The starting design is a 65-residue helical minibinder that lies against a DUF3037 domain-containing protein from Bacteroidales, mainly through its first and third helices. All the complexes described here are computer models, and every binding outcome is a prediction drawn from them, not a measurement.

Target sequence: MHDRDLYEYAVIRYVPDIEREEFVNVGLVMMCKRRRWMRVDIDVDCKRIGCISSIHSYDEIARQLSTFTSISAGEKHAGPIAVLPVEERFRWLTAVKSCCIQTSRPHPGFSDNLEHTFERLMNRLVR

Starting binder sequence: MPILTYKQLKRALKYYKKEYPNKTVKELFNEPMMKDYPQFLSDEERKEFYEKHKDIVKELKKELD

Structure prediction before any mutation:
């Protein structure tokens, strides 16, 4: 067993109505505190979203996802969360919100190649 | 939840003041800092956020402006 990176990931979800407990996975965010590393990817399937709700416009969903990804990437113009350290950004991104974009709870793991682990999780959980 | 702590708000305002030295702390708190953040809040959370932070913003204005 070699020295491996501790990471956390969360699945990004479109949640039209929290009381119905229905959602569609639309992306992945993954963070490694020790390396100050975070990666995000979005893959929206409009057919799957349309199957569970028409409550939200596509523009509303896209704006929230765009801001979510900008915060994840640390793009400093994206507001007060985006300028915080990587773990604080991740904790805010994965907290329960009053909007249609939510996440799963964080899931920890160990990786010897963060980029490869991210692609594997993205393919398995989102695509 | 999504409400910023004093430390987080101060860190953000210090960054934005450095990037936009000609804007006051009050101006920065509205834009660019708060352009998109309110979309994640309910109407009640937005009201609470602005009321809770207005005294902090006044205090930081004295320090940073």
């Amino acid at each position: 067993m070699h020295d491996r990176d501790l990471y956390e990931y969360a699945v990004i979800r479109y949640v039209p109505d929290i009381e119905r407990e229905e959602f569609v996975n639309v992306g992945l965010v993954m963070m490694c505190k020790r390396r100050r590393w975070m990666r995000v990817d979005i893959d929206v399937d409009c057919k799957r979203i349309g199957c569970i709700s028409s409550i939200h416009s596509y523009d509303e969903i896209a704006r929230q996802l765009s801001t979510f990804t900008s915060i994840s990437a640390g793009e400093k113009h994206a507001g007060p969360i985006a300028v915080l350290p990587v773990e604080e950004r991740f904790r805010w991104l994965t907290a329960v919100k009053s909007c249609c974009i939510q996440t799963s709870r964080p899931h920890p793991g160990f990786s010897d190649n963060l980029e490869h682990t991210f692609e594997r999780l993205m393919n398995r959980l989102v695509r | 939840m999504p409400i910023l702590t004093y430390k987080q708000l101060k860190r953000a305002l210090k960054y934005y003041k450095k990037e936009y030295p000609n804007k006051t702390v009050k101006e920065l708190f509205n834009e660019p800092m708060m352009k998109d953040y309110p979309q994640f809040l309910s109407d009640e959370e937005r009201k609470e956020f602005y009321e809770k932070h207005k005294d902090i913003v006044k205090e930081l204005k004295k320090e940073l402006d």

Target Pro80 sits at the centre of the interface, surrounded by binder Leu4, Ala12, Met33, Met34 and Tyr37. On one side, binder Tyr15 and Tyr16 cover target Val83, Tyr16 hydrogen-bonds to the target backbone at Lys76 and Gly79, and binder Gln8 and Arg11 make polar contacts with target Glu88. On the other, binder Pro2, Tyr37 and Phe40 meet target Trp92, while binder Gln39 and Glu45 hydrogen-bond to target Thr67 and Ser98, respectively. Each variant is built on the template, the best design up to that point.

With M33Q+F49Y+K52R, predicted binding is improved, and the variant becomes the template. Binder Met33 in helix 3 lay against target Pro80, whereas Gln33 lies along target His77 and Gly79, a loop that may suit a polar side chain. The two helix 4 substitutions make no lasting contact, and binder Glu45 loses its hydrogen bond to target Ser98. Credit cannot be assigned to any one of the three.

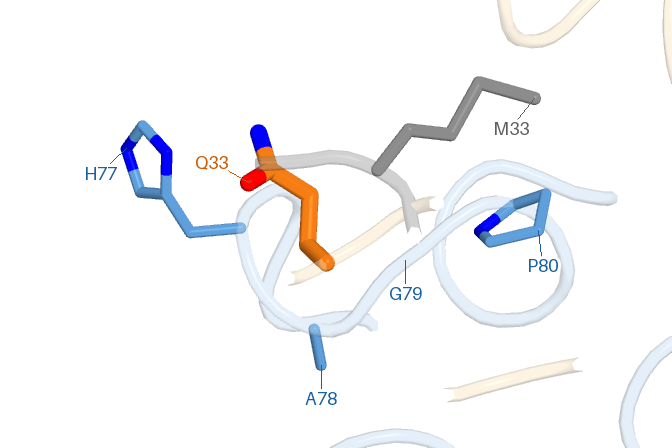
M33Q, with the old side chain in gray, the new one in orange, and target His77, Ala78, Gly79 and Pro80 in blue. Throughout, dashed lines are the polar contacts of just the one model drawn; the discussion ignores those that don't recur across predictions.

P2L+Y15L+M34Y is predicted to weaken binding greatly. In the template, the backbone of binder Pro2 bonds to target Trp92, binder Tyr15 covers target Lys76 and Val83, and binder Met34 touches target Pro80. The variant cannot be placed reliably, so lost aromatic coverage and crowding at Pro80 are only possible explanations.

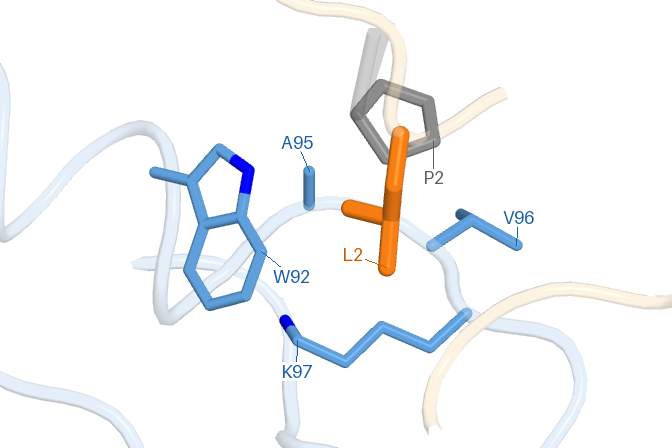
P2L beside target Trp92, Ala95, Val96 and Lys97.

The modelled interaction gets much weaker with A12T+F40R+E45F, and no dependable pose emerges. Binder Ala12 fitted against target Pro80, where a branched threonine may lack room. Arginine brings a charge to the spot where binder Phe40 met target Thr67 and Trp92, while binder Glu45 had only grazed target Ser98.

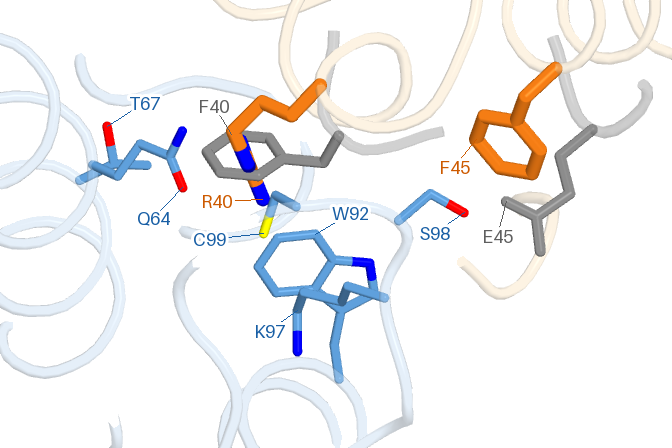
F40R+E45F laid onto the template's pose, near target Gln64, Thr67, Trp92, Lys97, Ser98 and Cys99.

R11M+Y15A+Y16T, all in helix 1, is predicted to be severely damaging. Binder Arg11 rested on target Pro85, and the two tyrosines covered target Lys76 and Val83. The new pose is uncertain, but alanine and threonine are probably too short to replace those rings or the bonds from binder Tyr16 to the target backbone.

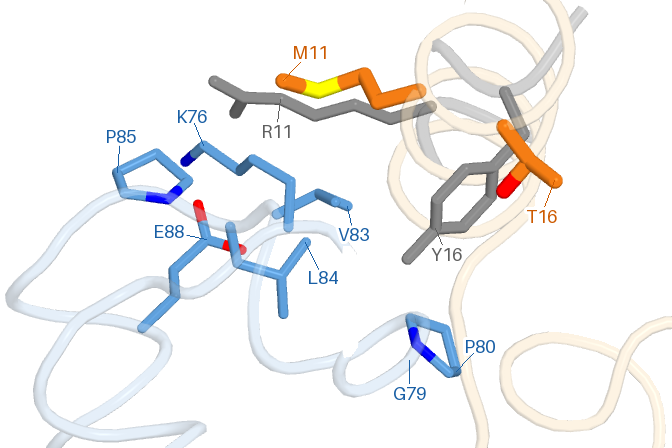
R11M+Y16T laid onto the template's pose, with target residues including Lys76, Gly79, Val83 and Pro85.

E31L+M34F+D36K+P38E is predicted to strengthen binding, and all four substitutions are carried forward. Binder Phe34 keeps the methionine's contact with target Pro80, and aromatic rings often pair well with proline. Binder Lys36 reaches target Thr67 where aspartate had no stable partner, while positions 31 and 38 stay off the interface. Binder Ile3 now engages target Trp92, and binder Gln8 trades its bond to target Glu88 for contact with Ile81. The gain belongs to the group as a whole.

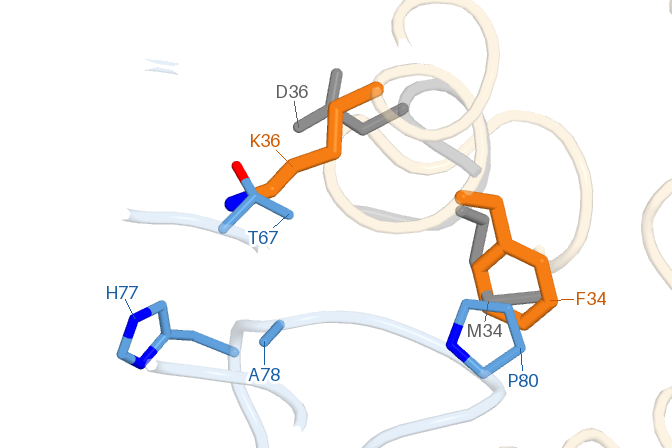
M34F+D36K with target Thr67, His77, Ala78 and Pro80.

For Q8Y+R11K+A12T+Y37S, predicted binding is sharply reduced, and the binder has no trustworthy placement. Binder Tyr37 had nestled among target Ile71, Gly79, Pro80, Ile81 and Trp92 while bonding to the backbone of Ala78 and Ile81, a role serine is unlikely to fill. The helix 1 substitutions may also disturb contacts with target Pro80, Ile81, Leu84 and Glu88.

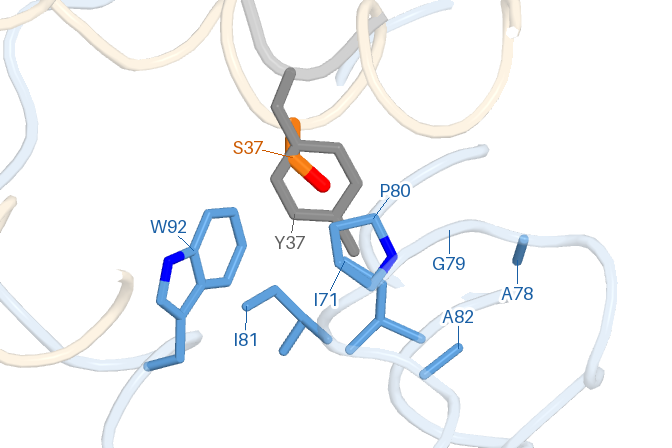
Y37S among target Ile71, Trp92 and the stretch from Ala78 to Ala82.

The single substitution D43P is predicted to be advantageous and joins the template. Neither residue holds a contact with the target, but neighbouring binder Ser42 gains a backbone-to-backbone hydrogen bond with target Ser98. Binder Arg11 also gains contact with target Pro85, and binder Lys36 with target Ala78. Proline often suits the start of a helix, so it may steady helix 4 and the loop leading into it.

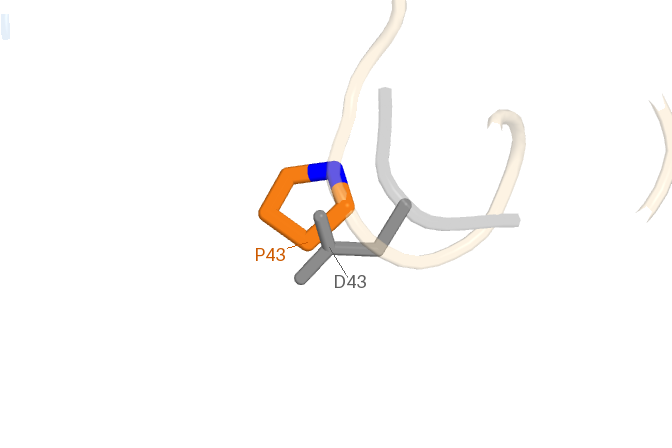
D43P, with no target residue near enough to be drawn.

K61R makes the modelled interaction weaker. This helix 4 position stays off the interface and keeps its charge, yet binder Ser42 loses its bond to target Ser98, and a template salt bridge from binder Arg46 to target Glu60 disappears. No local contact explains these distant effects.

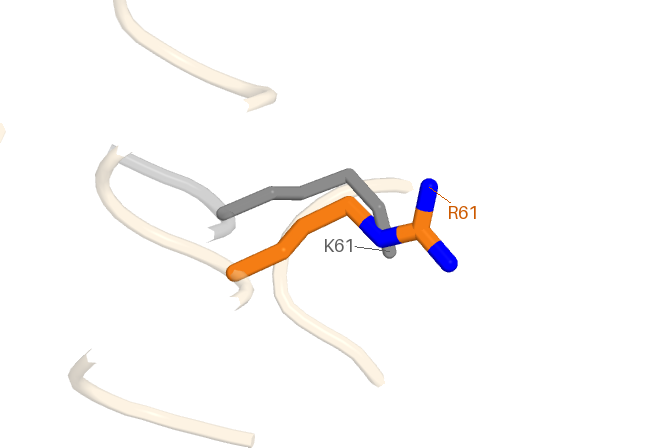
K61R, with no target residue within drawing range.

Y16I+F34V+K36Q is predicted to weaken binding by a large margin. Binder Ile16 only brushes target Gly79 and Pro80, and it lacks the hydroxyl with which tyrosine can bond to the target backbone, a plausible source of the loss. Binder Val34 still touches target Pro80, and binder Gln36 exchanges contact with target Ala78 for hydrogen bonds to Thr67 and His77. Binder Glu19 gains a salt bridge to target Lys76, but the links to target Ser98 and Glu60 from binder Ser42 and Arg46 go.

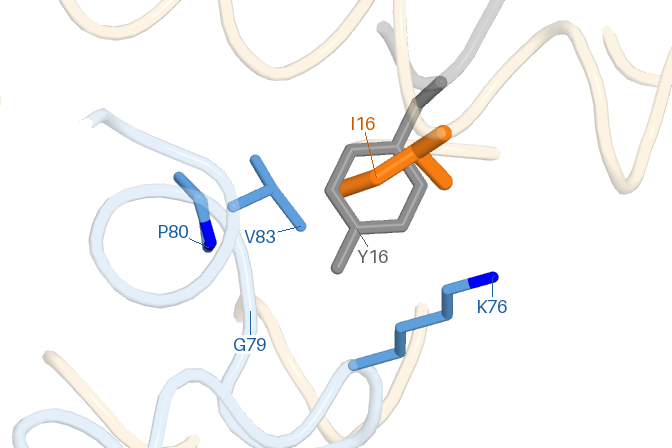
Y16I facing target Lys76, Gly79, Pro80 and Val83.

With Y37K alone, predicted binding is greatly reduced. Lysine still lies against target Ile81 and Trp92, but gives up the tyrosine's contacts with Ile71, Gly79 and Pro80 and its bonds to the target backbone. Binder Ile3, Gln8 and Arg11 lose contacts too. This variant isolates binder Tyr37, and suggests that the site favors a broad ring with a hydrogen-bonding tip over a flexible, charged chain.

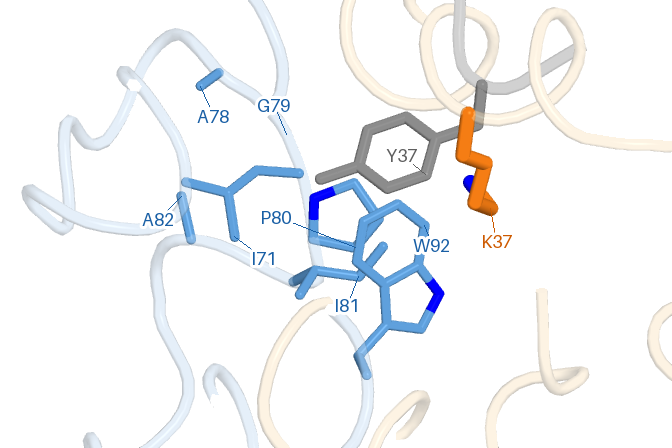
Y37K with target Ile71, Ala78, Gly79, Pro80, Ile81, Ala82 and Trp92.

K26E, a charge reversal in helix 2, is predicted to be damaging. Neither side chain engages the target, although binder Lys36, Ser42 and Arg46 lose their respective contacts with target Ala78, Ser98 and Glu60. The cause is presumably indirect and remains unclear.

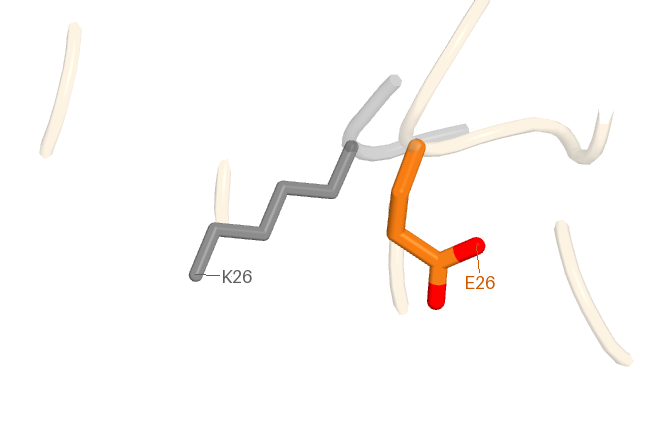
K26E, too far from the target for any of its residues to appear.

The modelled interaction becomes far weaker with L4Y+Y15D+Q39Y. Binder Tyr4 retains contact with target Pro80 and Ile81, and binder Asp15 with target Val83, though a carboxylate is probably a poor partner for valine. Binder Tyr39 merely skims target Gln64 and Cys99, whereas glutamine bonded to Gln64 and Thr67. The backbone bond from binder Ser42 is also lost.

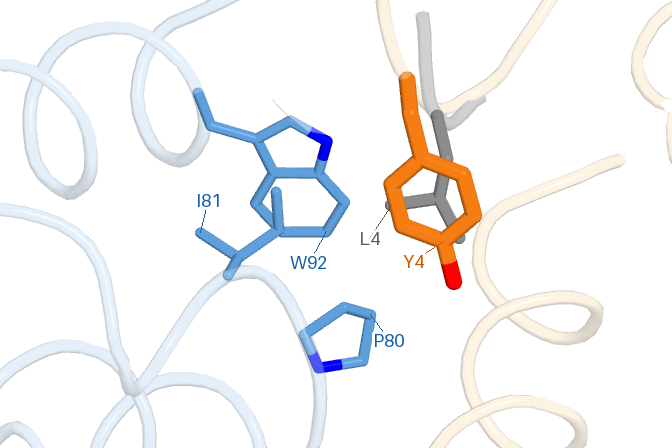
L4Y next to target Pro80, Ile81 and Trp92.

K36Q+Q39N+E45T is predicted to be highly damaging. Binder Gln36 keeps contact with target Ala78 and adds Thr67 and His77. However, binder Asn39 retains only the backbone bond to target Gln64, binder Thr45 no longer bonds to target Ser98, and the binder's Arg46 salt bridge breaks. The shorter side chains at 39 and 45 may be unable to reach their partners.

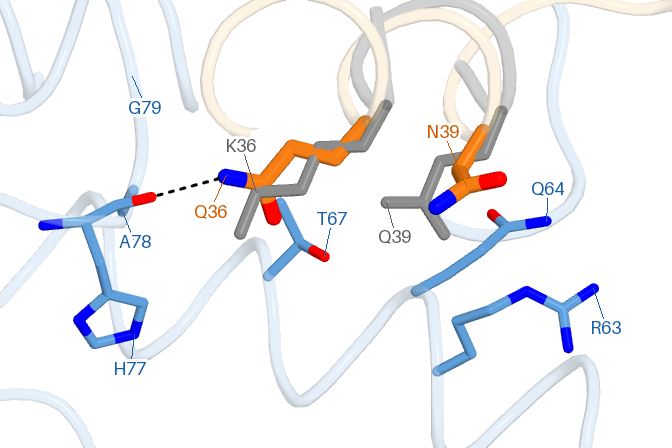
K36Q+Q39N near target Arg63, Gln64, Thr67, His77, Ala78 and Gly79.

Under Q33P+F34M+K36F+Q39L, predicted binding is strongly reduced. Binder position 36 moves from target Ala78 onto Pro80, Ile81 and Trp92, and binder Met34 stays on Pro80. Binder Leu39 loses the bonds to target Gln64 and Thr67, while binder Pro33 hardly meets the loop around target Gly79. The added hydrophobic contact apparently does not offset the losses.

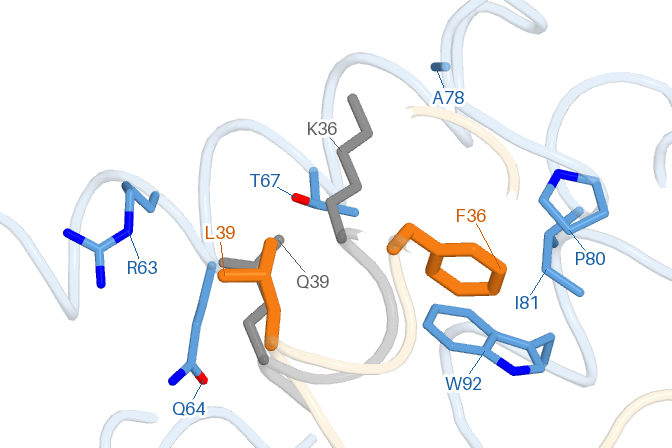
K36F+Q39L with target residues including Gln64, Thr67, Pro80, Ile81 and Trp92.

S42T is predicted to weaken binding. The backbone bond from this binder loop to target Ser98 fades to a glancing contact, and binder Lys36 and Arg46 lose their partners. Threonine's branched side chain may disfavor the loop shape that the bond requires.

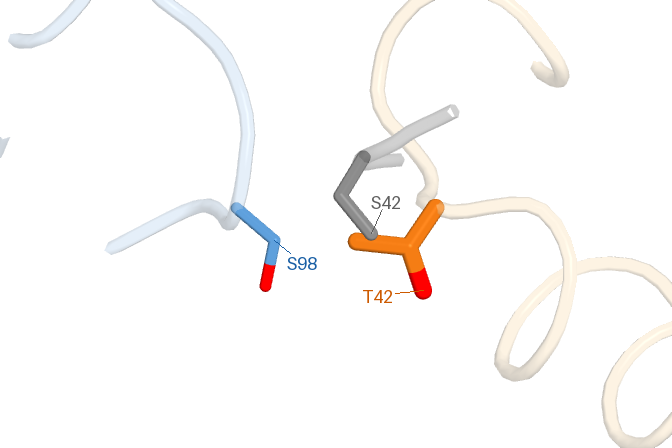
S42T opposite target Ser98.

R11H+Y20F+F40M+E45Q leaves the modelled interaction much weaker and shifts the pose. Binder Phe40 spanned target Thr67, Trp92, Lys97 and Cys99, but methionine reaches only Trp92. Binder His11 contacts target Val83, Leu84 and Pro85 without arginine's salt bridge to Glu88. Binder Gln45 loses target Ser98, and binder Phe20 loses a faint contact with target His77. Any of these changes could contribute.

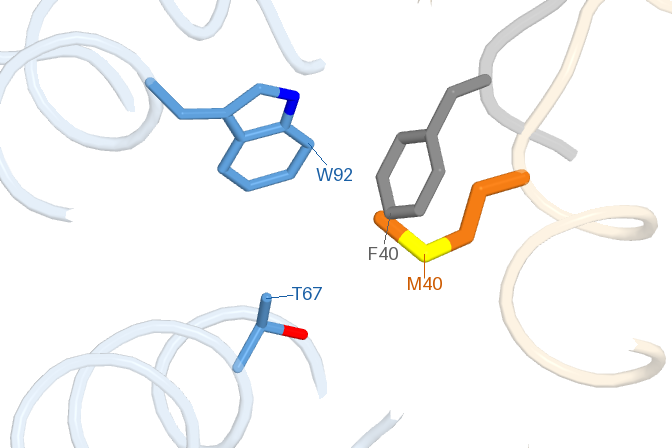
F40M beside target Thr67 and Trp92, with the old binder laid onto the new pose.

With L31K+Q33V+F34M+K61D, predicted binding is reduced. Binder position 33 moves from target Gly79 to His77 and Ala78, binder Met34 keeps target Pro80, and positions 31 and 61 remain off the interface. Binder Tyr37 loses target Ile71 and binder Gln8 loses target Ile81, suggesting a looser fit that cannot be traced to one substitution.

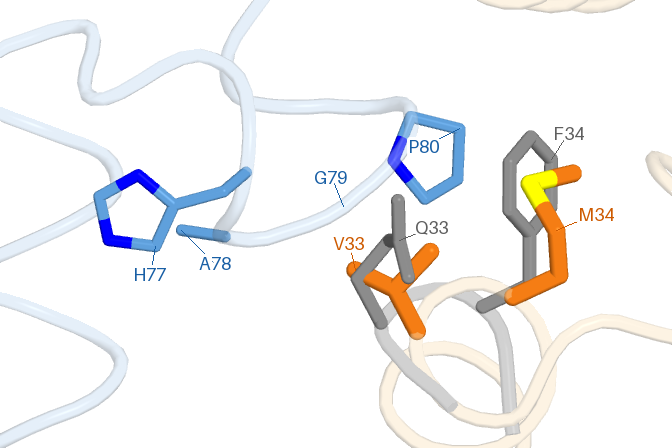
Q33V+F34M against target His77, Ala78, Gly79 and Pro80.

The best design is therefore the template established by D43P. It carries E31L+M33Q+M34F+D36K+P38E+D43P+F49Y+K52R, its interface is modelled with confidence, and its predicted binding is greatly improved over the start.

Final binder sequence: MPILTYKQLKRALKYYKKEYPNKTVKELFNLPQFKKYEQFLSPEERKEYYERHKDIVKELKKELD

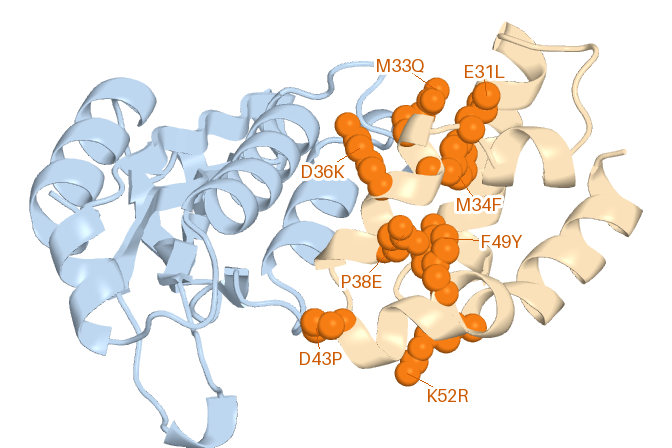
The whole final complex, with the target in pale blue, the binder in pale orange and side chains that differ from the start as orange spheres.

The predictions favor a binder that encloses target Pro80 and Ile81 in nonpolar side chains while hydrogen-bonding to the nearby backbone. Tyrosine at binder position 37 does both and has the clearest support. Evidence from combined substitutions also favors binder Tyr16 for the target loop backbone, Tyr15 over target Val83 and Phe40 against target Trp92, with binder Leu4, a small Ala12 and Phe34 completing the enclosure.

Around that core, the models prefer polar side chains long enough to reach their partners: binder Gln39 to target Thr67, Arg11 to target Glu88, Glu45 to target Ser98 and Arg46 to target Glu60. They also favor binder Ser42 followed by Pro43, which accompanies backbone pairing with target Ser98. They argue against replacing the central aromatics with small or charged residues, shortening the polar contacts or making them hydrophobic, and placing threonine at 42. Even positions away from the interface, such as binder 26 and 61, cannot be assumed to change without cost to predicted binding.